Mutating a nanobody against a transposase family protein

Target, a transposase family protein or possibly one domain of it: MKSHQLLRCIFPDVLADYFDVVDIHESVSQFDFWLDERNFMEKSDHKLGTVSSYGFTSERVIQDFPLRGKAVYLHVRRRKWRDSSNGEIFTYSYDDLTAEGSRLSPEFVSFLKE

Starting nanobody, numbered sequentially along its chain: QVQLQESGGGLVQAGGSLRVSCAASGRTISDFYTAWFRQAPGKEREFLAAMVWGDLTIYGDSVRGRFTISRDYAKNSVDLQLDGLRPEDTAVYYCAAVEILGRMINPESYAYWGQGTQVTVSS

Predicted starting complex, target first:
């Protein structure tokens, strides 16, 4: 089973598709996962090499379904990009994402579209 | 109660590849969370990659896309394939293991360590 398929068993699809787990902590009462958005825009053909990673947003913490009887907290950071052709700093908007059926709160869906 | 031994280090030119291996003895590697770290002179140990919960693989940002962690059950080892090597990858590469995971990227979370294998990348 490939690593991204395992992530789909643990996380909502948007997180499994677009984010990397960069850290984990397990305690007696909970799991914490740190998720950073992948640098997919820098390698995208539609920006032709003018876009580069420009750090991350502040993290947003969400509680997810329990795993093995322990609470799960996801520490999610969105990536910022800079377009050198016009100086714009931007984030990726997940325009097709809805809270319905996604295991995500409306507030978190709004976060991913800011 | 488990001993870890790294092997496969050496000298390689920039752009080249190496495979380092972490063989476990005394217990099966499936009993542990296993990670690779590296340490260059004067620097702290840097997290590179881990295998958790069977087949979940996680990578440090500096090596994602270039390094690949895998398990070899026949050799009772966790291996790290090092591709696209650069001079800044020069370091001692360490294998680490623990039964109960703390912070995965923190070297202090790991109970068992190998002695390290030197990787040197020339320009």
């Amino acid at each position: 089973m490939k690593s991204h398929q395992l992530l789909r068993c643990i996380f909502p699809d948007v997180l499994a598709d677009y984010f990397d787990v960069v850290d984990i902590h397990e305690s007696v009462s909970q799991f914490d996962f740190w998720l950073d958005e992948r640098n997919f825009m820098e390698k995208s053909d539609h920006k032709l090499g003018t876009v580069s990673s420009y750090g991350f947003t502040s993290e947003r913490v969400i509680q997810d379904f329990p795993l093995r009887g322990k609470a799960v907290y996801l520490h999610v950071r969105r990536r910022k990009w800079r377009d050198s052709s016009n100086g714009e700093i931007f984030t990726y908007s997940y325009d097709d994402l809805t809270a319905e059926g996604s295991r995500l709160s409306p507030e978190f869906v709004s976060f991913l579209k800011e | 109660q488990v001993q870890l031994q790294e092997s496969g280090g050496g000298l390689v030119q920039a752009g080249g590849s190496l495979r380092v291996s972490c063989a476990a003895s005394g217990r099966t590697i499936s009993d542990f969370y296993t990670a690779w770290f590296r340490q260059a002179p004067g620097k702290e140990r840097e997290f590179l990659a881990a295998m958790v919960w069977g087949d979940l693989t996680i990578y440090g940002d500096s090596v994602r896309g270039r390094f690949t962690i895998s398990r070899d059950y026949a050799k009772n080892s966790v291996d790290l394939q090092l591709d696209g090597l650069r001079p800044e990858d020069t370091a001692v590469y360490y294998c680490a293991a623990v039964e109960i995971l703390g912070r995965m990227i923190n070297p202090e979370s790991y109970a068992y360590w190998g002695q390290g294998t030197q990787v040197t990348v020339s320009s």

All structures and binding outcomes here are computed predictions, not measurements.

1. Problem: How does the starting nanobody respond to Trp53Thr in CDR2 with Leu101Val in CDR3? Solution: Predicted affinity is about unchanged, so the start remains the working design. Trp53 lies against the target's Ile24, Phe31 and Phe33, whereas threonine only grazes Arg68. Residue 101 trades packing against the target's Ile24 for glancing contact with His25 and Glu26. The nanobody's Leu56 now reaches Ile24, which may partly compensate.

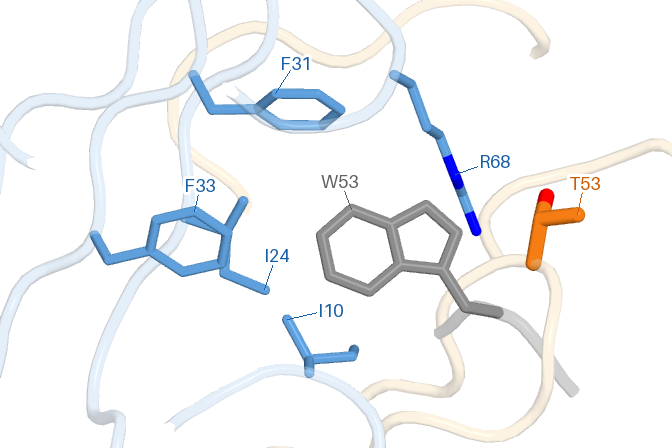
Trp53Thr near target Ile24, Phe31, Phe33 and Arg68, with the old side chain gray, the new one orange and target residues blue. Dashes in these pictures mark polar contacts in a single prediction; the discussion ignores those that don't recur across predictions.

2. Problem: What follows from Asp55Ile in CDR2 with Leu101Pro in CDR3? Solution: Predicted affinity increases greatly, and this mutant becomes the working design. Asp55 hardly reaches the target's Met1 and Leu6, but isoleucine rests against Met1, plausibly because a hydrocarbon suits these nonpolar neighbors better than a charge. Pro101 gives up the target's Ile24, which the nanobody's Val52 and Leu56 now contact. Neither mutation can be credited alone.

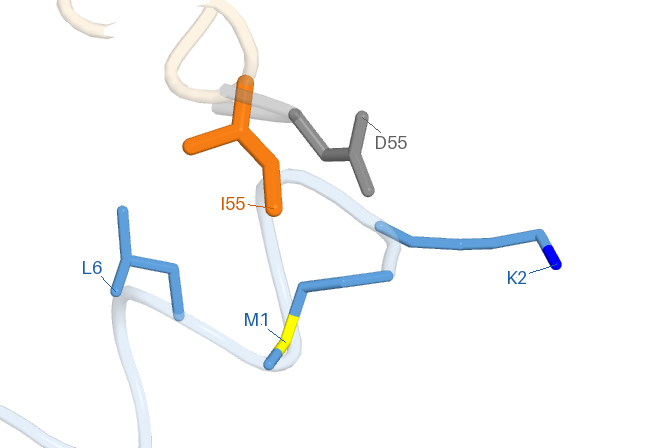
Asp55Ile beside target Met1, Lys2 and Leu6.

3. Problem: What happens with Thr57Asn in CDR2 and Arg103Lys in CDR3? Solution: The mutant scores far below the working design. Asn57 loses threonine's hydrogen bonds to Ser3 in a target helix. Lys103 still lies against the target's Asp23 and Trp34 and adds His25, but arginine's salt bridge to Asp23 disappears. Positive charge alone apparently does not preserve that bridge, though either loss could explain the drop.

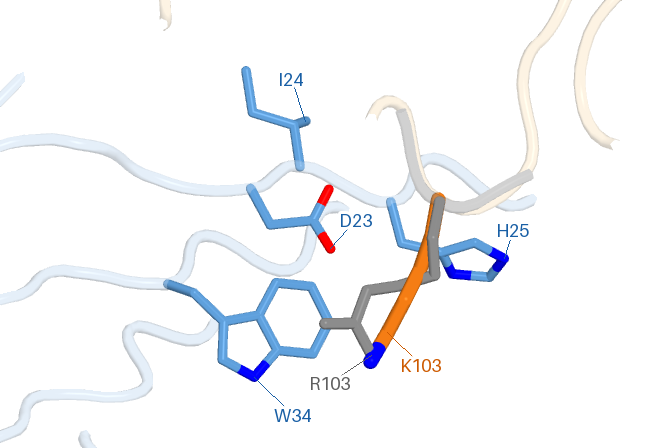
Arg103Lys with target Asp23, His25 and Trp34.

4. Problem: How do the adjacent CDR3 mutations Gly102Ser and Arg103Ile fare? Solution: Predicted binding is much worse, and the complex cannot be modelled reliably. Gly102 only skims the target's Ile24 and His25, so it has few contacts to lose. Isoleucine cannot replace Arg103's salt bridge to the target's Asp23, making it the likelier cause.

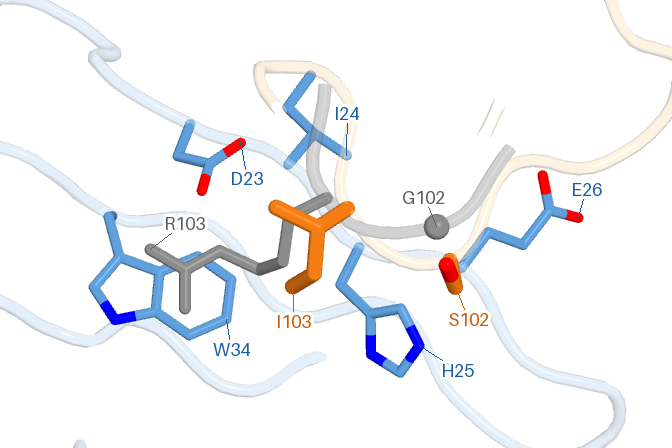
Gly102Ser and Arg103Ile near target Asp23, Ile24, His25 and Trp34.

5. Problem: What is the effect of Tyr33Phe in CDR1 with Arg103Ser in CDR3? Solution: Predicted affinity decreases sharply, leaving no trustworthy pose. Phenylalanine lacks the hydroxyl with which Tyr33 hydrogen-bonds to the target's Glu26, and serine cannot form a salt bridge to Asp23. Removing partners for two target carboxylates at once probably explains the result.

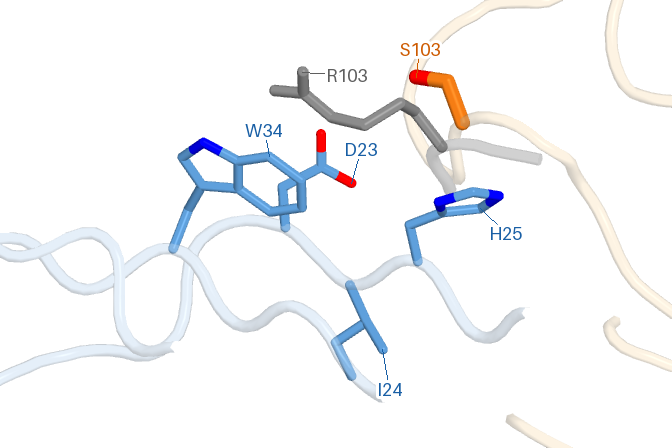
Arg103Ser, overlaid on the working design's pose, near target Asp23 and Trp34.

6. Problem: Does predicted binding change with Ile58Tyr in CDR2 and Met104Asn in CDR3? Solution: It becomes far worse, and the nanobody's placement is uncertain. In the working design, Ile58 contacts Val21, Asp23 and Ile24 along a target strand. Met104 leans on the same Ile24 while its backbone hydrogen-bonds to Asp23 and Ile24. Tyrosine may crowd the strand, and polar asparagine may cover Ile24 poorly.

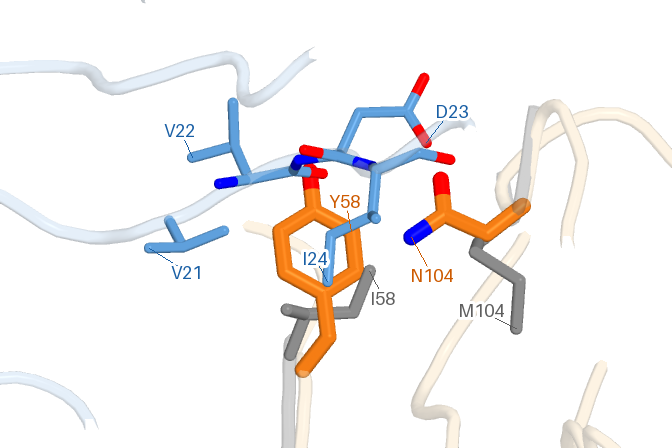
Ile58Tyr and Met104Asn, overlaid on the working design's pose, along target Val21 to Ile24.

7. Problem: What do Pro101Thr and Met104Leu, both in CDR3, do? Solution: The mutant is predicted to bind better and becomes the working design. Where Pro101 only brushes the target's His25 and Glu26, Thr101 makes a backbone-to-backbone hydrogen bond with Glu26. Leu104 keeps methionine's hydrogen bonds and its contact with the target's Ile24. Closer pairing of CDR3 with the strand may explain the gain, although the mutations are not tested separately.

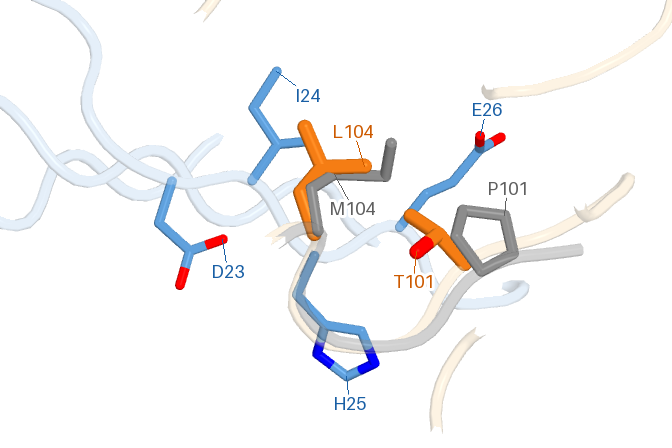
Pro101Thr and Met104Leu along target Asp23 to Glu26.

8. Problem: How does Leu56Glu in CDR2 with Arg103Ala in CDR3 compare? Solution: It scores far below the working design, without a dependable model of the complex. Leu56 nestles against Leu7 in a target helix, where a carboxylate would probably be costly to bury. Alanine also removes the charge and reach that Arg103 offers the target's Asp23 and Trp34.

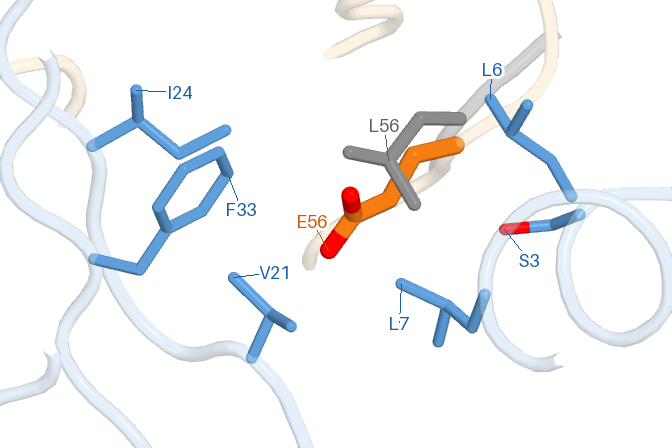
Leu56Glu, overlaid on the working design's pose, near target Leu6, Leu7 and Ile24.

9. Problem: What comes of Arg103Tyr and Leu104Tyr in CDR3? Solution: A large decrease in predicted affinity follows, with no reliable binding geometry. Tyrosine at 103 cannot keep the salt bridge to the target's Asp23. At 104, a ring may fit against the target's Ile24 less well than leucine does, disturbing the backbone hydrogen bonds there.

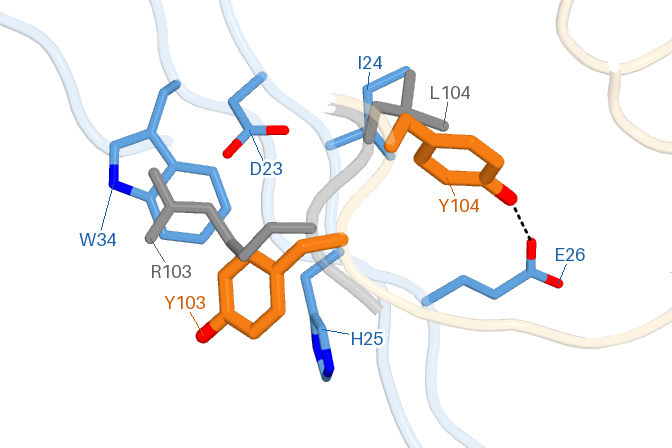
Arg103Tyr and Leu104Tyr near target Asp23, Ile24 and Trp34.

10. Problem: How do Ile55Val and Leu56Glu, neighbors in CDR2, fare? Solution: The mutant is predicted to bind far worse, and its pose is unresolved. Ile55 now contacts the target's Met1 and Leu6, which the shorter valine may reach less well. Glutamate again replaces the leucine facing the target's Leu7. Both mutants carrying Leu56Glu fall steeply, which implicates it without isolating it.

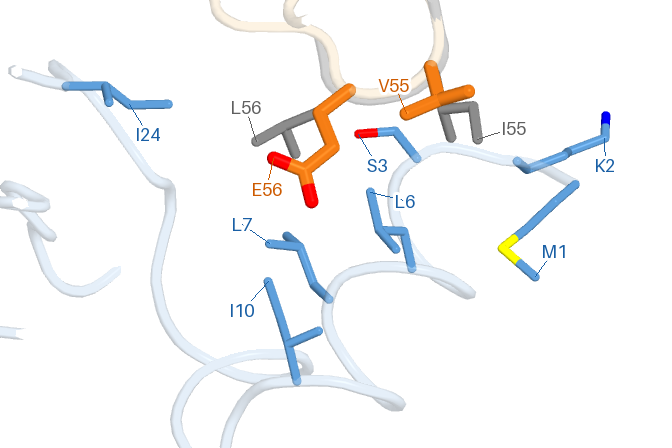
Ile55Val and Leu56Glu, overlaid on the working design's pose, near target Met1, Leu6 and Leu7.

11. Problem: What results from Thr57His in CDR2 with Arg103Phe in CDR3? Solution: Predicted affinity decreases greatly. His57 touches the target's Ser3 but loses threonine's hydrogen bonds to it. Phe103 lies against the target's His25 and Trp34 with no salt bridge to Asp23, and the nanobody's Trp53 loses contact with Leu6. Aromatic packing seems a poor substitute for these polar interactions.

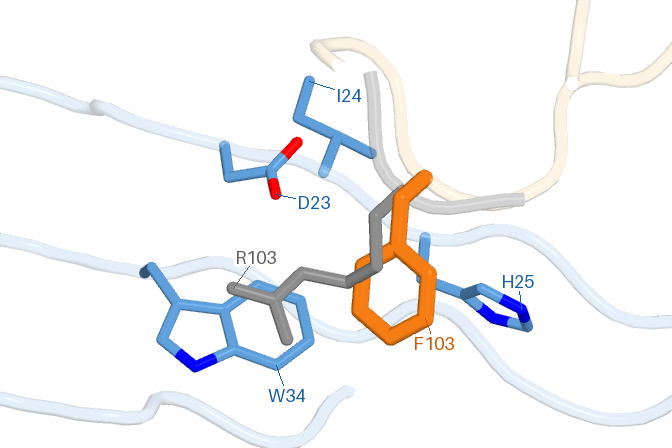
Arg103Phe with target Asp23, His25 and Trp34.

12. Problem: What is the outcome of Ile58Val in CDR2 with Gly102Leu in CDR3? Solution: The mutant scores above the working design and replaces it. Val58 keeps isoleucine's contacts with the target's Val21 and Val22 but loses Ile24. Leu102 makes a backbone hydrogen bond to the target's His25, which glycine only skims. Leucine may steady the loop in a suitable shape, though valine could contribute too.

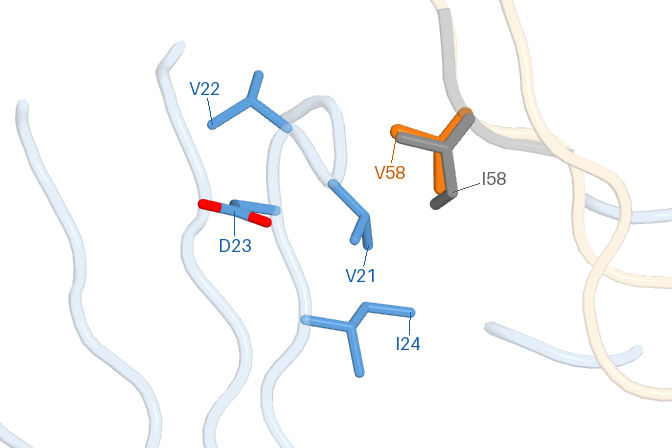
Ile58Val beside target Val21, Val22 and Ile24.

13. Problem: How does the nanobody respond to Tyr33Asn in CDR1 and Trp53Phe in CDR2? Solution: Predicted binding is much worse, and no convincing pose emerges. Asparagine is probably too short to keep Tyr33's hydrogen bond to the target's Glu26. Phenylalanine offers less surface than Trp53 to the target's Leu6, Phe31, Phe33 and Leu67. However, the first mutant tolerates threonine at 53 in a different background, so suspicion leans toward position 33.

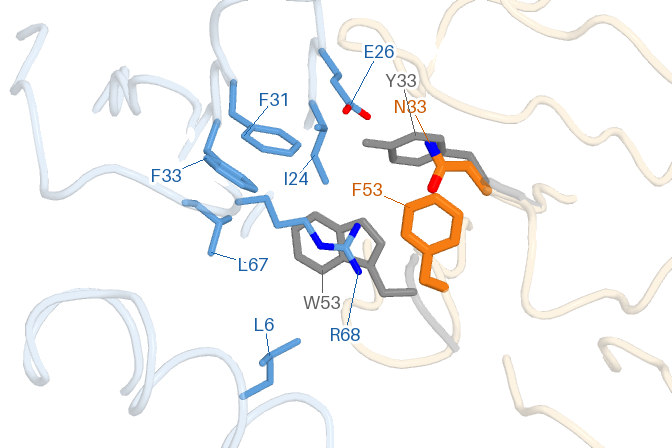
Tyr33Asn and Trp53Phe, overlaid on the working design's pose, near target Glu26, Phe31 and Phe33.

14. Problem: What happens with Ile55Leu in CDR2 and Arg103Glu in CDR3? Solution: The mutant scores far below the working design and cannot be placed with confidence. Leucine preserves the nonpolar character facing the target's Met1 and Leu6. Glutamate puts a negative charge where Arg103 pairs with the target's Asp23, so repulsion is the more plausible explanation.

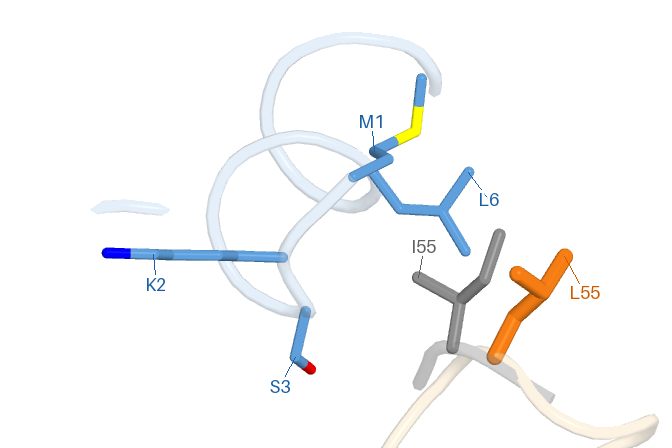
Ile55Leu, overlaid on the working design's pose, beside target Met1 and Leu6.

15. Problem: What do Ile55Pro in CDR2 and Leu104Ile in CDR3 do? Solution: Predicted affinity decreases steeply, with the binding mode left uncertain. Proline may bend CDR2 away from the target's Met1 and Leu6. Isoleucine branches nearer the backbone than leucine and might disturb the hydrogen bonds to the target's Asp23 and Ile24. The contacts do not settle which matters.

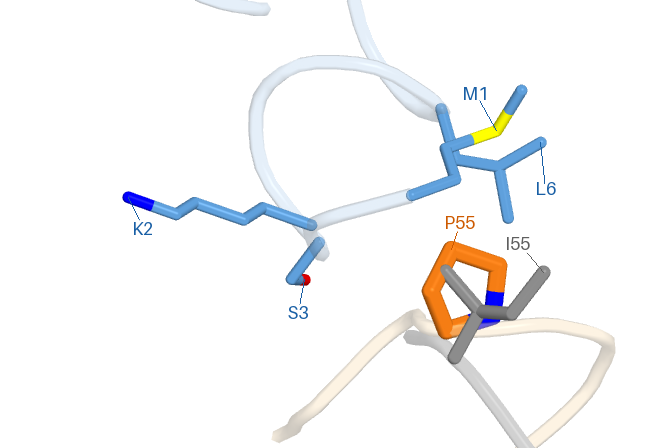
Ile55Pro, overlaid on the working design's pose, beside target Met1 and Leu6.

16. Problem: How does Ile55Glu in CDR2 with Leu102Phe in CDR3 compare? Solution: It is predicted to bind far worse, and no reliable complex is obtained. Glutamate returns a negative charge to the position facing the target's nonpolar Met1 and Leu6. The bulkier phenylalanine may also displace the backbone that hydrogen-bonds to the target's His25.

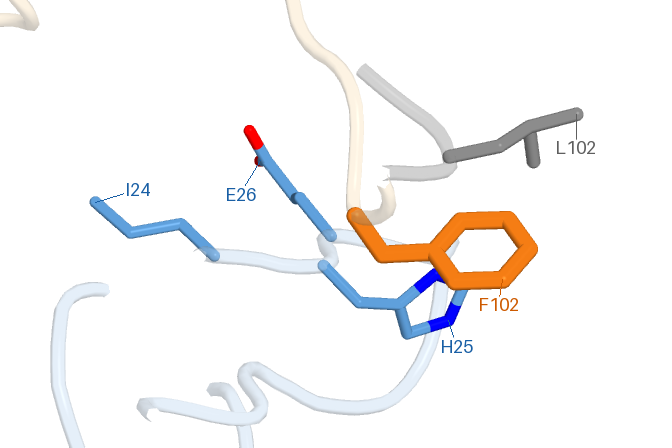
Leu102Phe, overlaid on the working design's pose, near target Ile24, His25 and Glu26.

The best design overall is mutant 12, which has a confidently modelled interface and is predicted to bind far better than the start. It carries Asp55Ile, Ile58Val, Leu101Thr, Gly102Leu and Met104Leu.

Final nanobody: QVQLQESGGGLVQAGGSLRVSCAASGRTISDFYTAWFRQAPGKEREFLAAMVWGILTVYGDSVRGRFTISRDYAKNSVDLQLDGLRPEDTAVYYCAAVEITLRLINPESYAYWGQGTQVTVSS

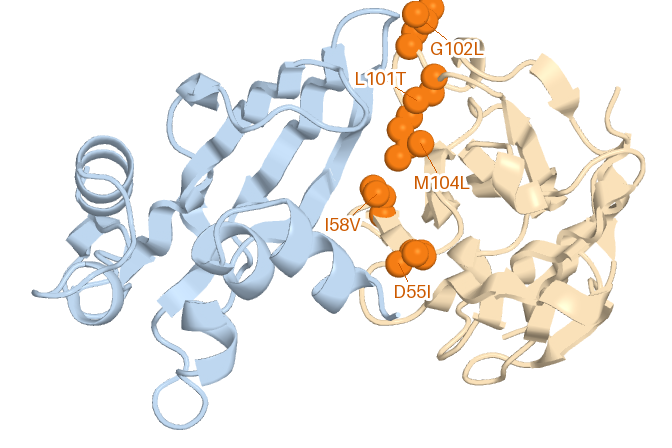
The final complex, with the target pale blue, the nanobody pale orange and side chains that differ from the start as orange spheres.

The predictions favor a CDR3 that runs along the target's Asp23 to Glu26, making backbone hydrogen bonds from Thr101, Leu102, Leu104 and Ile105, with leucine at 104 covering the target's Ile24. They also favor polar partners for the target's acidic residues: Arg103 for Asp23, Tyr33 for Glu26 and framework Arg64, never varied here, for Asp20. Every mutant lacking Arg103 scores far lower, although each carries a second mutation.

In CDR2, the predictions favor nonpolar side chains: Ile55 against the target's Met1 and Leu6, Leu56 against Leu7, and compact Val58 against Val21 and Val22. Thr57 supplies hydrogen bonds to the target's Ser3. Trp53 covers the target's Phe31 and Phe33, though its necessity is unclear. Judging from paired mutations, the changes to avoid are negative charge at 55, 56 or 103, aromatic rings at 58, 102 or 104, and loss of the polar contacts at 33, 57 and 103.